# Fitting a minibinder to the surface of arsenate reductase

The surface of arsenate reductase covered by this 94-residue minibinder comprised an alanine-rich helix, the loops at its ends, and a neighboring patch of strands and loops.

Target sequence: MVVIHHNPDCGTSRNVLNIIKAAGYTPTVIEYLKEGWTKAQLLALFAATNLTPKTALRVSKSPAQELGLLSEDVTEETILEAMLEYPILVNRPIVCSEKGVKLCRPSETVLDLLEKWPEDEFYKEDGERVITTA

Starting binder sequence: QNKYSKKGEKALEKLFDTLIKEPPNKVDVAIYIMALAQPPPGAENGGEFSKTTVEAIRELVPDKKDAKAIEKFVANNPKKVKKIAKKFLKRLLQ

The helical part of the site ran from target Lys39 to Ala48, and the strands included Val3, Cys96 and Val101. All structures and outcomes came from a model that rated each interface, and none was measured. Each design was made from the best one so far, the incumbent, and compared with it. The first incumbent was the starting binder, which could not be placed on the target with confidence.

## The binder's second and third helices

Design 1 carried p.Ala35Glu in the binder's second helix, where the alanine had no assignable contacts. The replacement was predicted to impair binding. The binder's placement remained uncertain, so no contact could account for the result.

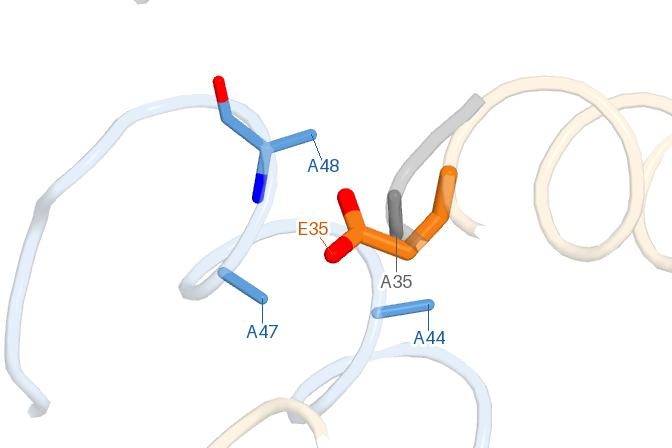
Binder p.Ala35Glu, with the old side chain in gray, the new one in orange, and target Ala44, Ala47 and Ala48 in blue. Each close-up shows one of several predicted models, with close polar atoms joined by dashes; some don't hold up in repeat predictions, and the text doesn't count them.

Design 2 combined p.Ala35Gln + p.Ala56Arg + p.Glu59Pro + p.Leu60Pro, all at positions without established partners. It was inferior by the score and also lacked a reliable pose. Prolines may have disrupted the binder's third helix, since they cannot donate a backbone hydrogen bond, but no replacement could be blamed individually.

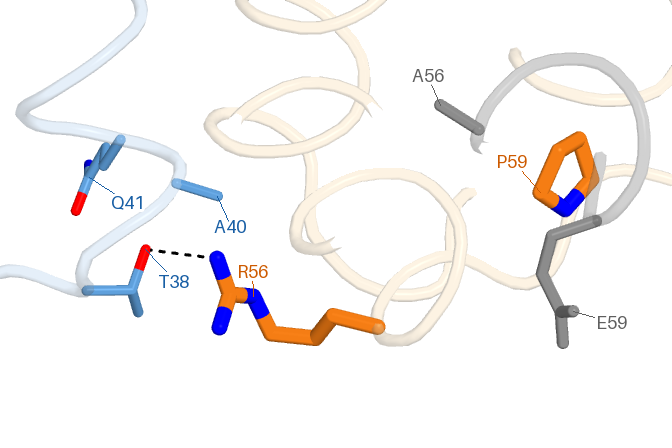
Binder p.Ala56Arg + p.Glu59Pro near target Thr38, Ala40 and Gln41, with the old binder laid onto the new pose.

Design 3 made p.Ala35Gly, removing the methyl group of an alanine whose contacts were still undefined. It was predicted to stabilize the complex and became the incumbent. The binder now had a credible pose, with Gly35 just grazing target Ala44, Ala47 and Ala48. These alanines offered a flat surface, and the absence of a side chain probably let the two helices approach closely.

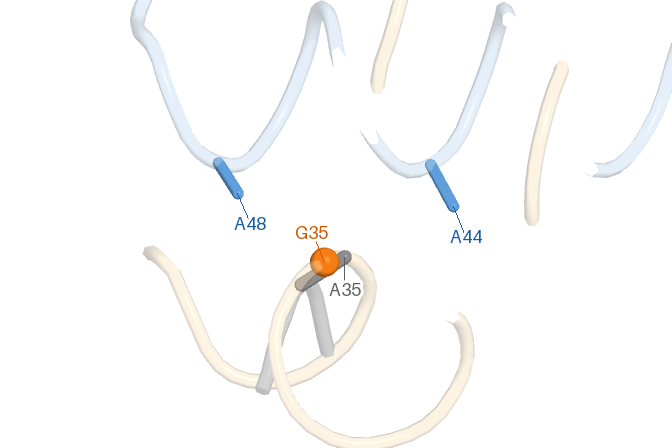
Binder p.Ala35Gly opposite target Ala44 and Ala48.

Design 4 introduced p.Glu59Leu in the third helix, where the glutamate lay against target Lys39, Ala40 and Leu43. It was predicted to weaken binding, and the pose became uncertain. A flexible side chain with a polar tip may have suited this edge of the site better than branched, nonpolar leucine.

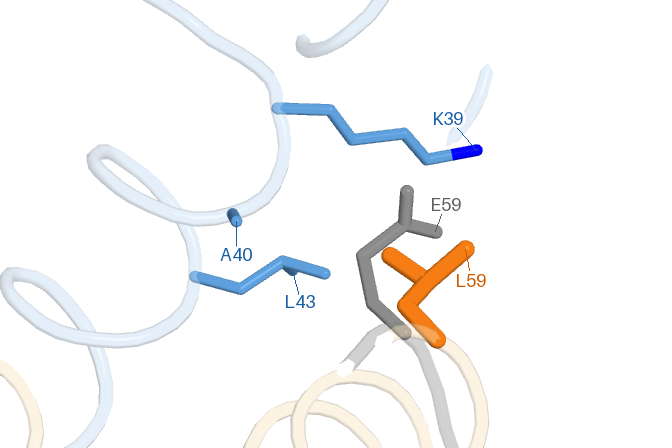
Binder p.Glu59Leu beside target Lys39, Ala40 and Leu43.

In design 5, p.Gly35Tyr put an aromatic ring where glycine had skimmed target Ala44, Ala47 and Ala48. The replacement was predicted to be harmful. No dependable pose remained, plausibly because the flat alanine patch had no pocket for a ring.

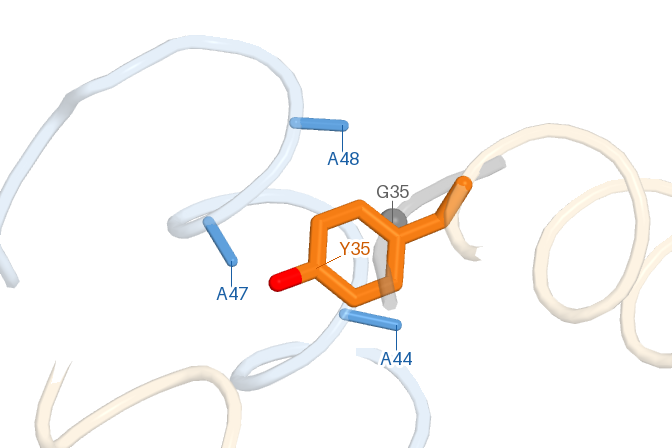
Binder p.Gly35Tyr with target Ala44, Ala47 and Ala48.

Design 6 tried p.Gly35Ile, replacing the same glycine and its light contact with the target's alanines. It was predicted to destabilize the complex, and the binder again could not be placed reliably. Since glutamate and tyrosine had also fared poorly here, and glycine had surpassed alanine, size seemed to matter more than polarity.

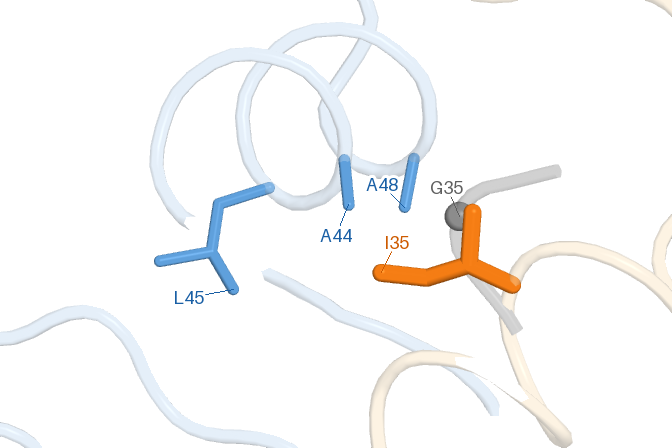
Binder p.Gly35Ile with target Ala44, Leu45 and Ala48.

## Around target Leu43

Design 7 placed p.Pro62Lys in the loop after the binder's third helix, where proline had no lasting contact with the target. It was predicted to be harmless but brought no gain, so the incumbent stayed. Lysine found no steady partner either, which probably explained the indifference.

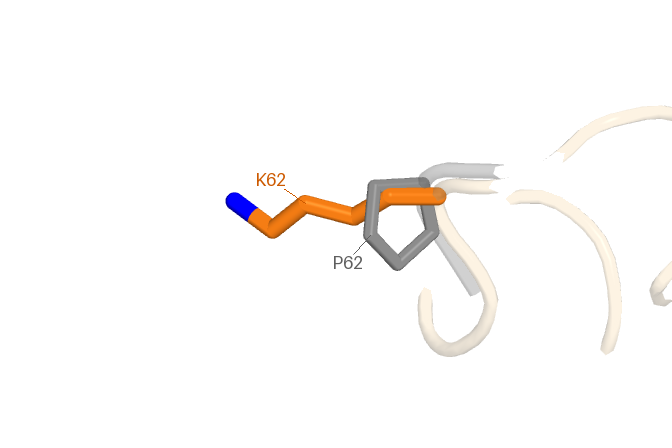
Binder p.Pro62Lys, with no target residue close enough to be drawn.

Design 8 used p.Ala56Ser to add a hydroxyl to a residue resting on target Leu43. It was predicted to impair binding severely, and the pose was no longer trustworthy. Burying a hydroxyl against a nonpolar surface without a hydrogen-bond partner may have been costly, and serine also favors helices less than alanine does.

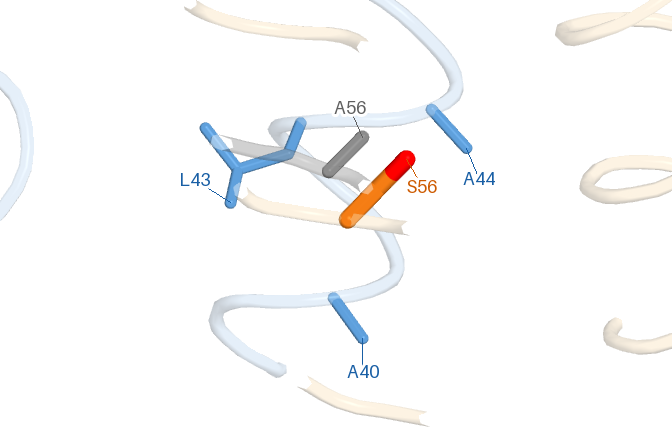
Binder p.Ala56Ser near target Ala40, Leu43 and Ala44.

Design 9 made p.Glu55Trp at a glutamate that touched only target Leu43. It was predicted to strengthen binding greatly and became the incumbent. Tryptophan kept that contact and reached target Pro53, Glu76, Glu77 and Leu80, while binder Thr52 gained a hydrogen bond to the backbone of target Leu51. The broad ring probably helped by covering surface that glutamate had left open.

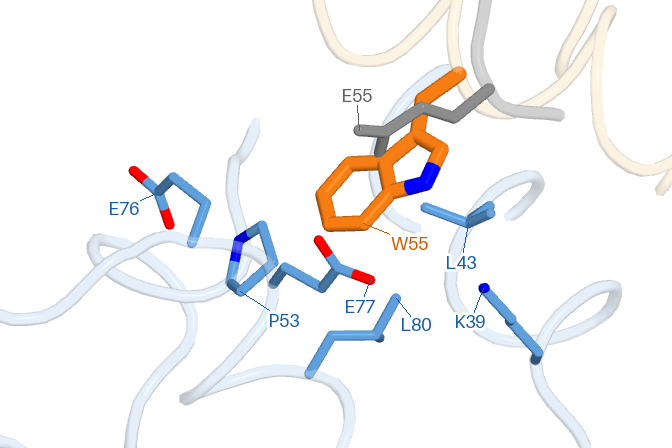
Binder p.Glu55Trp among target Leu43, Pro53, Glu76, Glu77 and Leu80.

## From the target's helix to its strands

Design 10 carried p.Tyr32Ile, at a second-helix tyrosine lying against target Ala40. It was inferior by the score. Isoleucine still met Ala40, but binder Glu59 lost that partner, binder Val27 reached target Thr28 and Ile30, and binder Ile31 reached target Val3. The binder may have shifted toward the strands, where new contacts did not amount to a better fit.

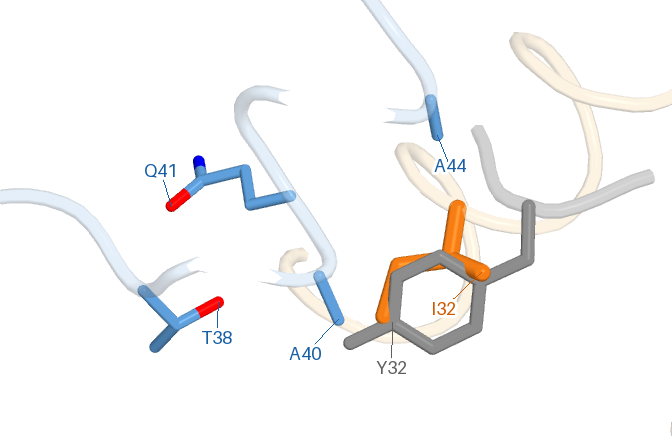
Binder p.Tyr32Ile near target Thr38, Ala40, Gln41 and Ala44.

In design 11, p.Ala30Phe enlarged a residue whose only partner was target Met1. It was predicted to stabilize the complex substantially and was carried forward. The ring spread across target Met1, Val3, Cys96, Ser97 and Glu98, and binder Met34 gained contact with target Gly100. A larger nonpolar side chain apparently filled space over the strands that alanine could not reach.

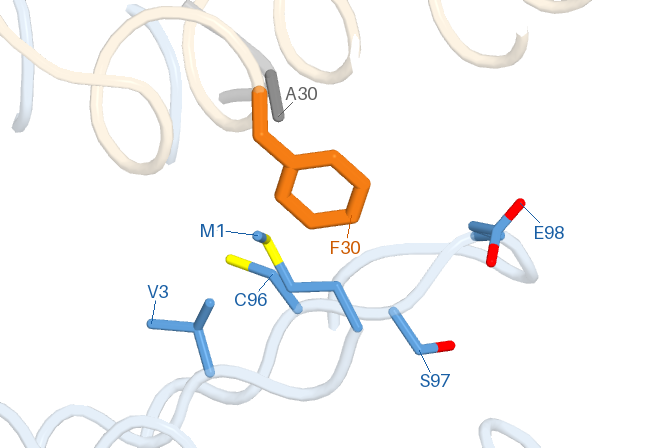
Binder p.Ala30Phe with target Met1, Val3, Cys96, Ser97 and Glu98.

Design 12 combined p.Phe30Tyr + p.Ile31Met + p.Asn45Ile + p.Ala56Val. In the incumbent, Phe30 covered the strand patch, Ile31 touched target Leu45, Ala56 touched target Leu43, and Asn45 had no steady partner. The set was predicted to be very harmful.

Binder Tyr30 formed hydrogen bonds to the backbone of target Ser97 and Glu98 but left Val3 and Cys96. Binder Met31 added target Cys96, binder Val56 and Tyr32 reached target Ala44, and binder Ile45 stayed unengaged. The hydroxyl may have drawn the ring away from nonpolar packing, although its effect was not isolated.

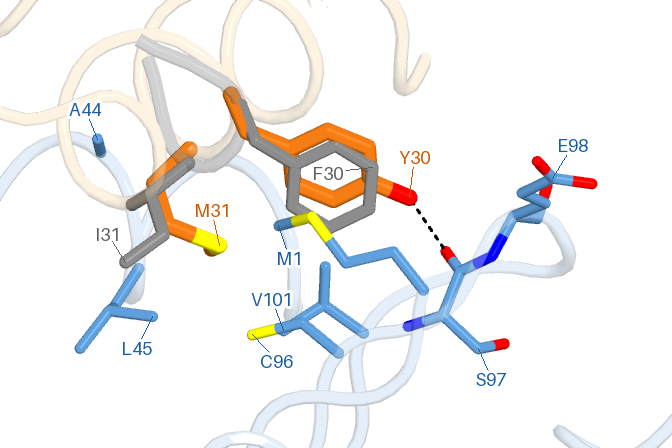
Binder p.Phe30Tyr + p.Ile31Met near target Met1, Leu45, Cys96, Ser97 and Glu98.

## The middle of the target's helix

Design 13 tested p.Ala56Leu, at the alanine resting on target Leu43. Predicted binding was essentially unchanged, and the incumbent was retained. Leucine touched both target Leu43 and Ala44. Taken with the serine result, this suggested that the position tolerated nonpolar bulk more readily than polarity.

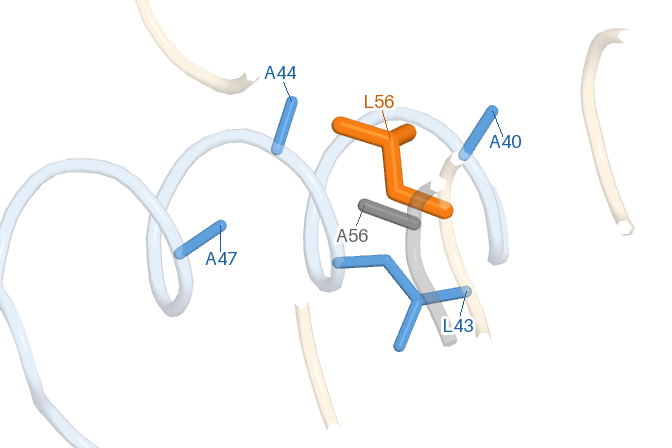
Binder p.Ala56Leu with target Ala40, Leu43, Ala44 and Ala47.

Design 14 joined p.Pro23Gln + p.Phe49Ile + p.Trp55Glu + p.Ala56Leu. Binder loop residues Pro23 and Phe49 had no persistent target contacts, Trp55 spanned target Leu43, Pro53, Glu76, Glu77 and Leu80, and binder Ala56 met Leu43. The design was superior by the score, and all four replacements entered the incumbent.

The restored Glu55 touched only target Leu43, binder Leu56 added target Ala44, and binder Thr52 gained Leu43 while losing its hydrogen bond to target Leu51. Neither new loop residue engaged the target. These contacts did not explain the gain, given tryptophan's earlier benefit and leucine's neutrality alone. An effect of the loops on the binder's own shape was possible but untested.

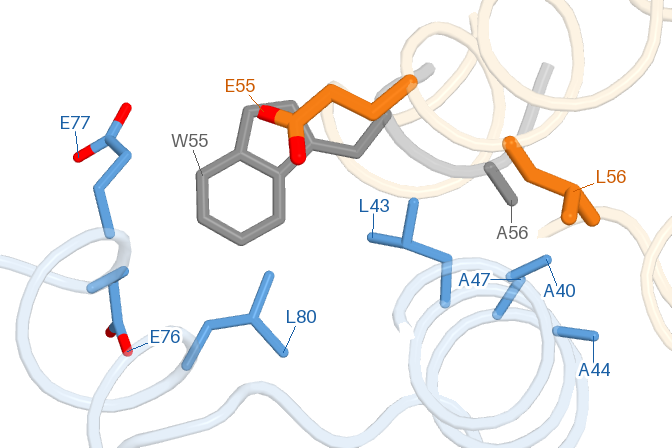
Binder p.Trp55Glu + p.Ala56Leu near target Leu43, Ala44, Glu76, Glu77 and Leu80.

## The edges of the interface

Design 15 made p.Phe30Met, replacing the ring that lay across target Met1, Val3, Cys96, Ser97 and Glu98. It was predicted to improve binding and became the incumbent. Methionine retained only Val3. Binder Ile31 gained target Gln41 and Ala44, binder Tyr32 exchanged Gln41 for Ala44, and binder Met34 lost target Glu98. A flexible nonpolar chain may have reached the strands while letting the second helix settle better against the target's helix.

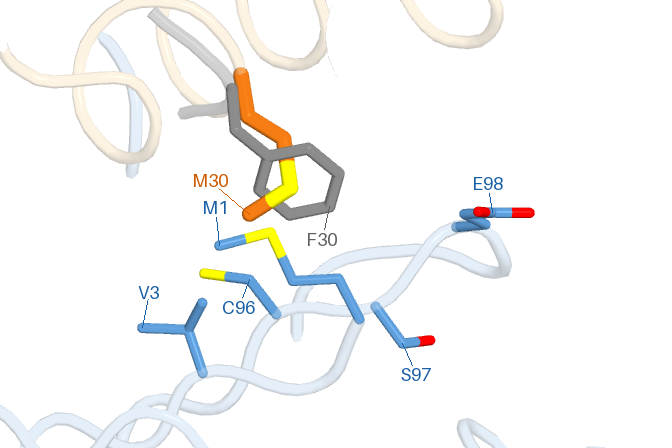
Binder p.Phe30Met with target Met1, Val3, Cys96, Ser97 and Glu98.

Design 16 introduced p.Thr52Val at a binder threonine nestled against target Leu43, Phe46 and Ala47. It was about level by the score and was not kept. Valine held the same partners, although binder Gln38 lost target Ala47. The similar shape apparently sufficed without a hydroxyl.

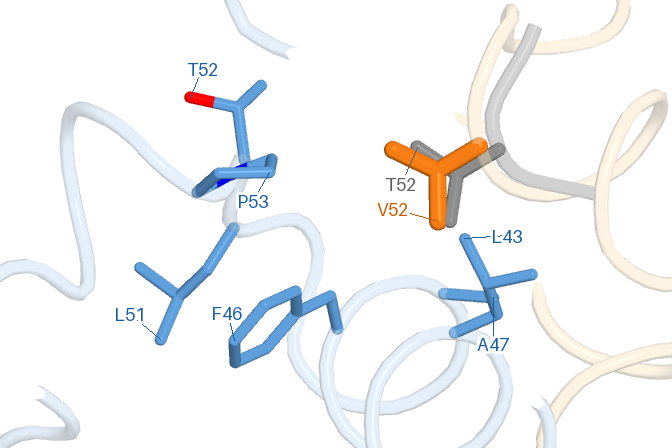
Binder p.Thr52Val near target Leu43, Phe46, Ala47 and Leu51.

In design 17, p.Glu59Lys reversed the charge of a residue lying against target Lys39 and Ala40. It was predicted to be neither helpful nor harmful, and the incumbent stood. The new lysine merely brushed Ala40. This argued against an essential attraction to target Lys39, and the earlier leucine result suggested that polarity mattered more than the sign of the charge.

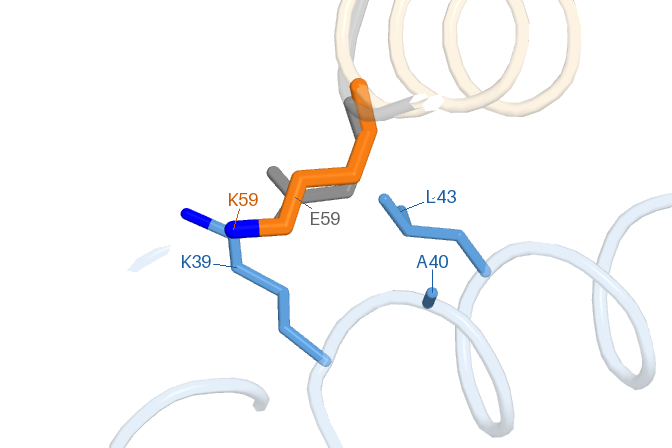
Binder p.Glu59Lys beside target Lys39, Ala40 and Leu43.

Design 18 carried p.Thr52Asn, again at the threonine touching target Leu43, Phe46 and Ala47. It was predicted to leave binding about the same and was not adopted. Asparagine gave up Leu43 but formed a hydrogen bond to the backbone of target Leu51. Binder Leu56 gained target Ala40, while binder Tyr32 lost target Ala44, so the gains and losses may have canceled.

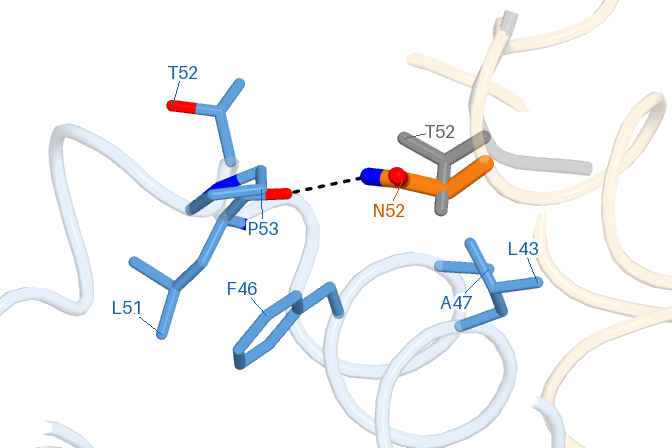
Binder p.Thr52Asn near target Leu43, Phe46, Ala47 and Leu51.

## The whole interface

Design 15 ranked best overall. It was far superior to the start by the score and had a confidently predicted interface. Its net replacements were p.Pro23Gln + p.Ala30Met + p.Ala35Gly + p.Phe49Ile + p.Ala56Leu.

Final binder sequence: QNKYSKKGEKALEKLFDTLIKEQPNKVDVMIYIMGLAQPPPGAENGGEISKTTVELIRELVPDKKDAKAIEKFVANNPKKVKKIAKKFLKRLLQ

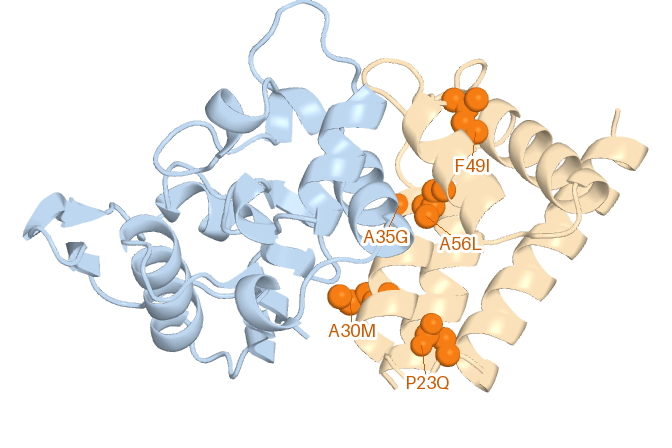
The whole final complex, with the target in pale blue, the binder in pale orange, and side chains that differ from the start as orange spheres.

Two binder helices carried most of the modelled interface. In the second helix, Asp28 formed a hydrogen bond to target Gln41, while Ile31 and Tyr32 covered target Ala40, Gln41, Ala44 and Leu45. Binder Val27 and Met30 met target Val3, and binder Met34 lay on target Gly100 and Val101. In the third helix, Thr52, Glu55 and Leu56 gathered around target Leu43, with binder Glu59 beside target Lys39. At the margins, binder Gln38 touched target Ala47 and Ala48, binder Pro39 and Pro41 engaged target Asn50, and binder Leu93 met target Met1 and Glu98.

The predictions favored a binder with glycine at 35 opposite the target's alanines, a sizable nonpolar residue at 30, preferably methionine, and tyrosine over isoleucine at 32. They accepted alanine or leucine at 56, glutamate or lysine at 59, and threonine, valine or asparagine at 52. Tryptophan at 55 was strongly favored when introduced alone, although the best design lacked it. The choices to avoid, by these predictions, were bulk at 35, serine at 56 and leucine at 59.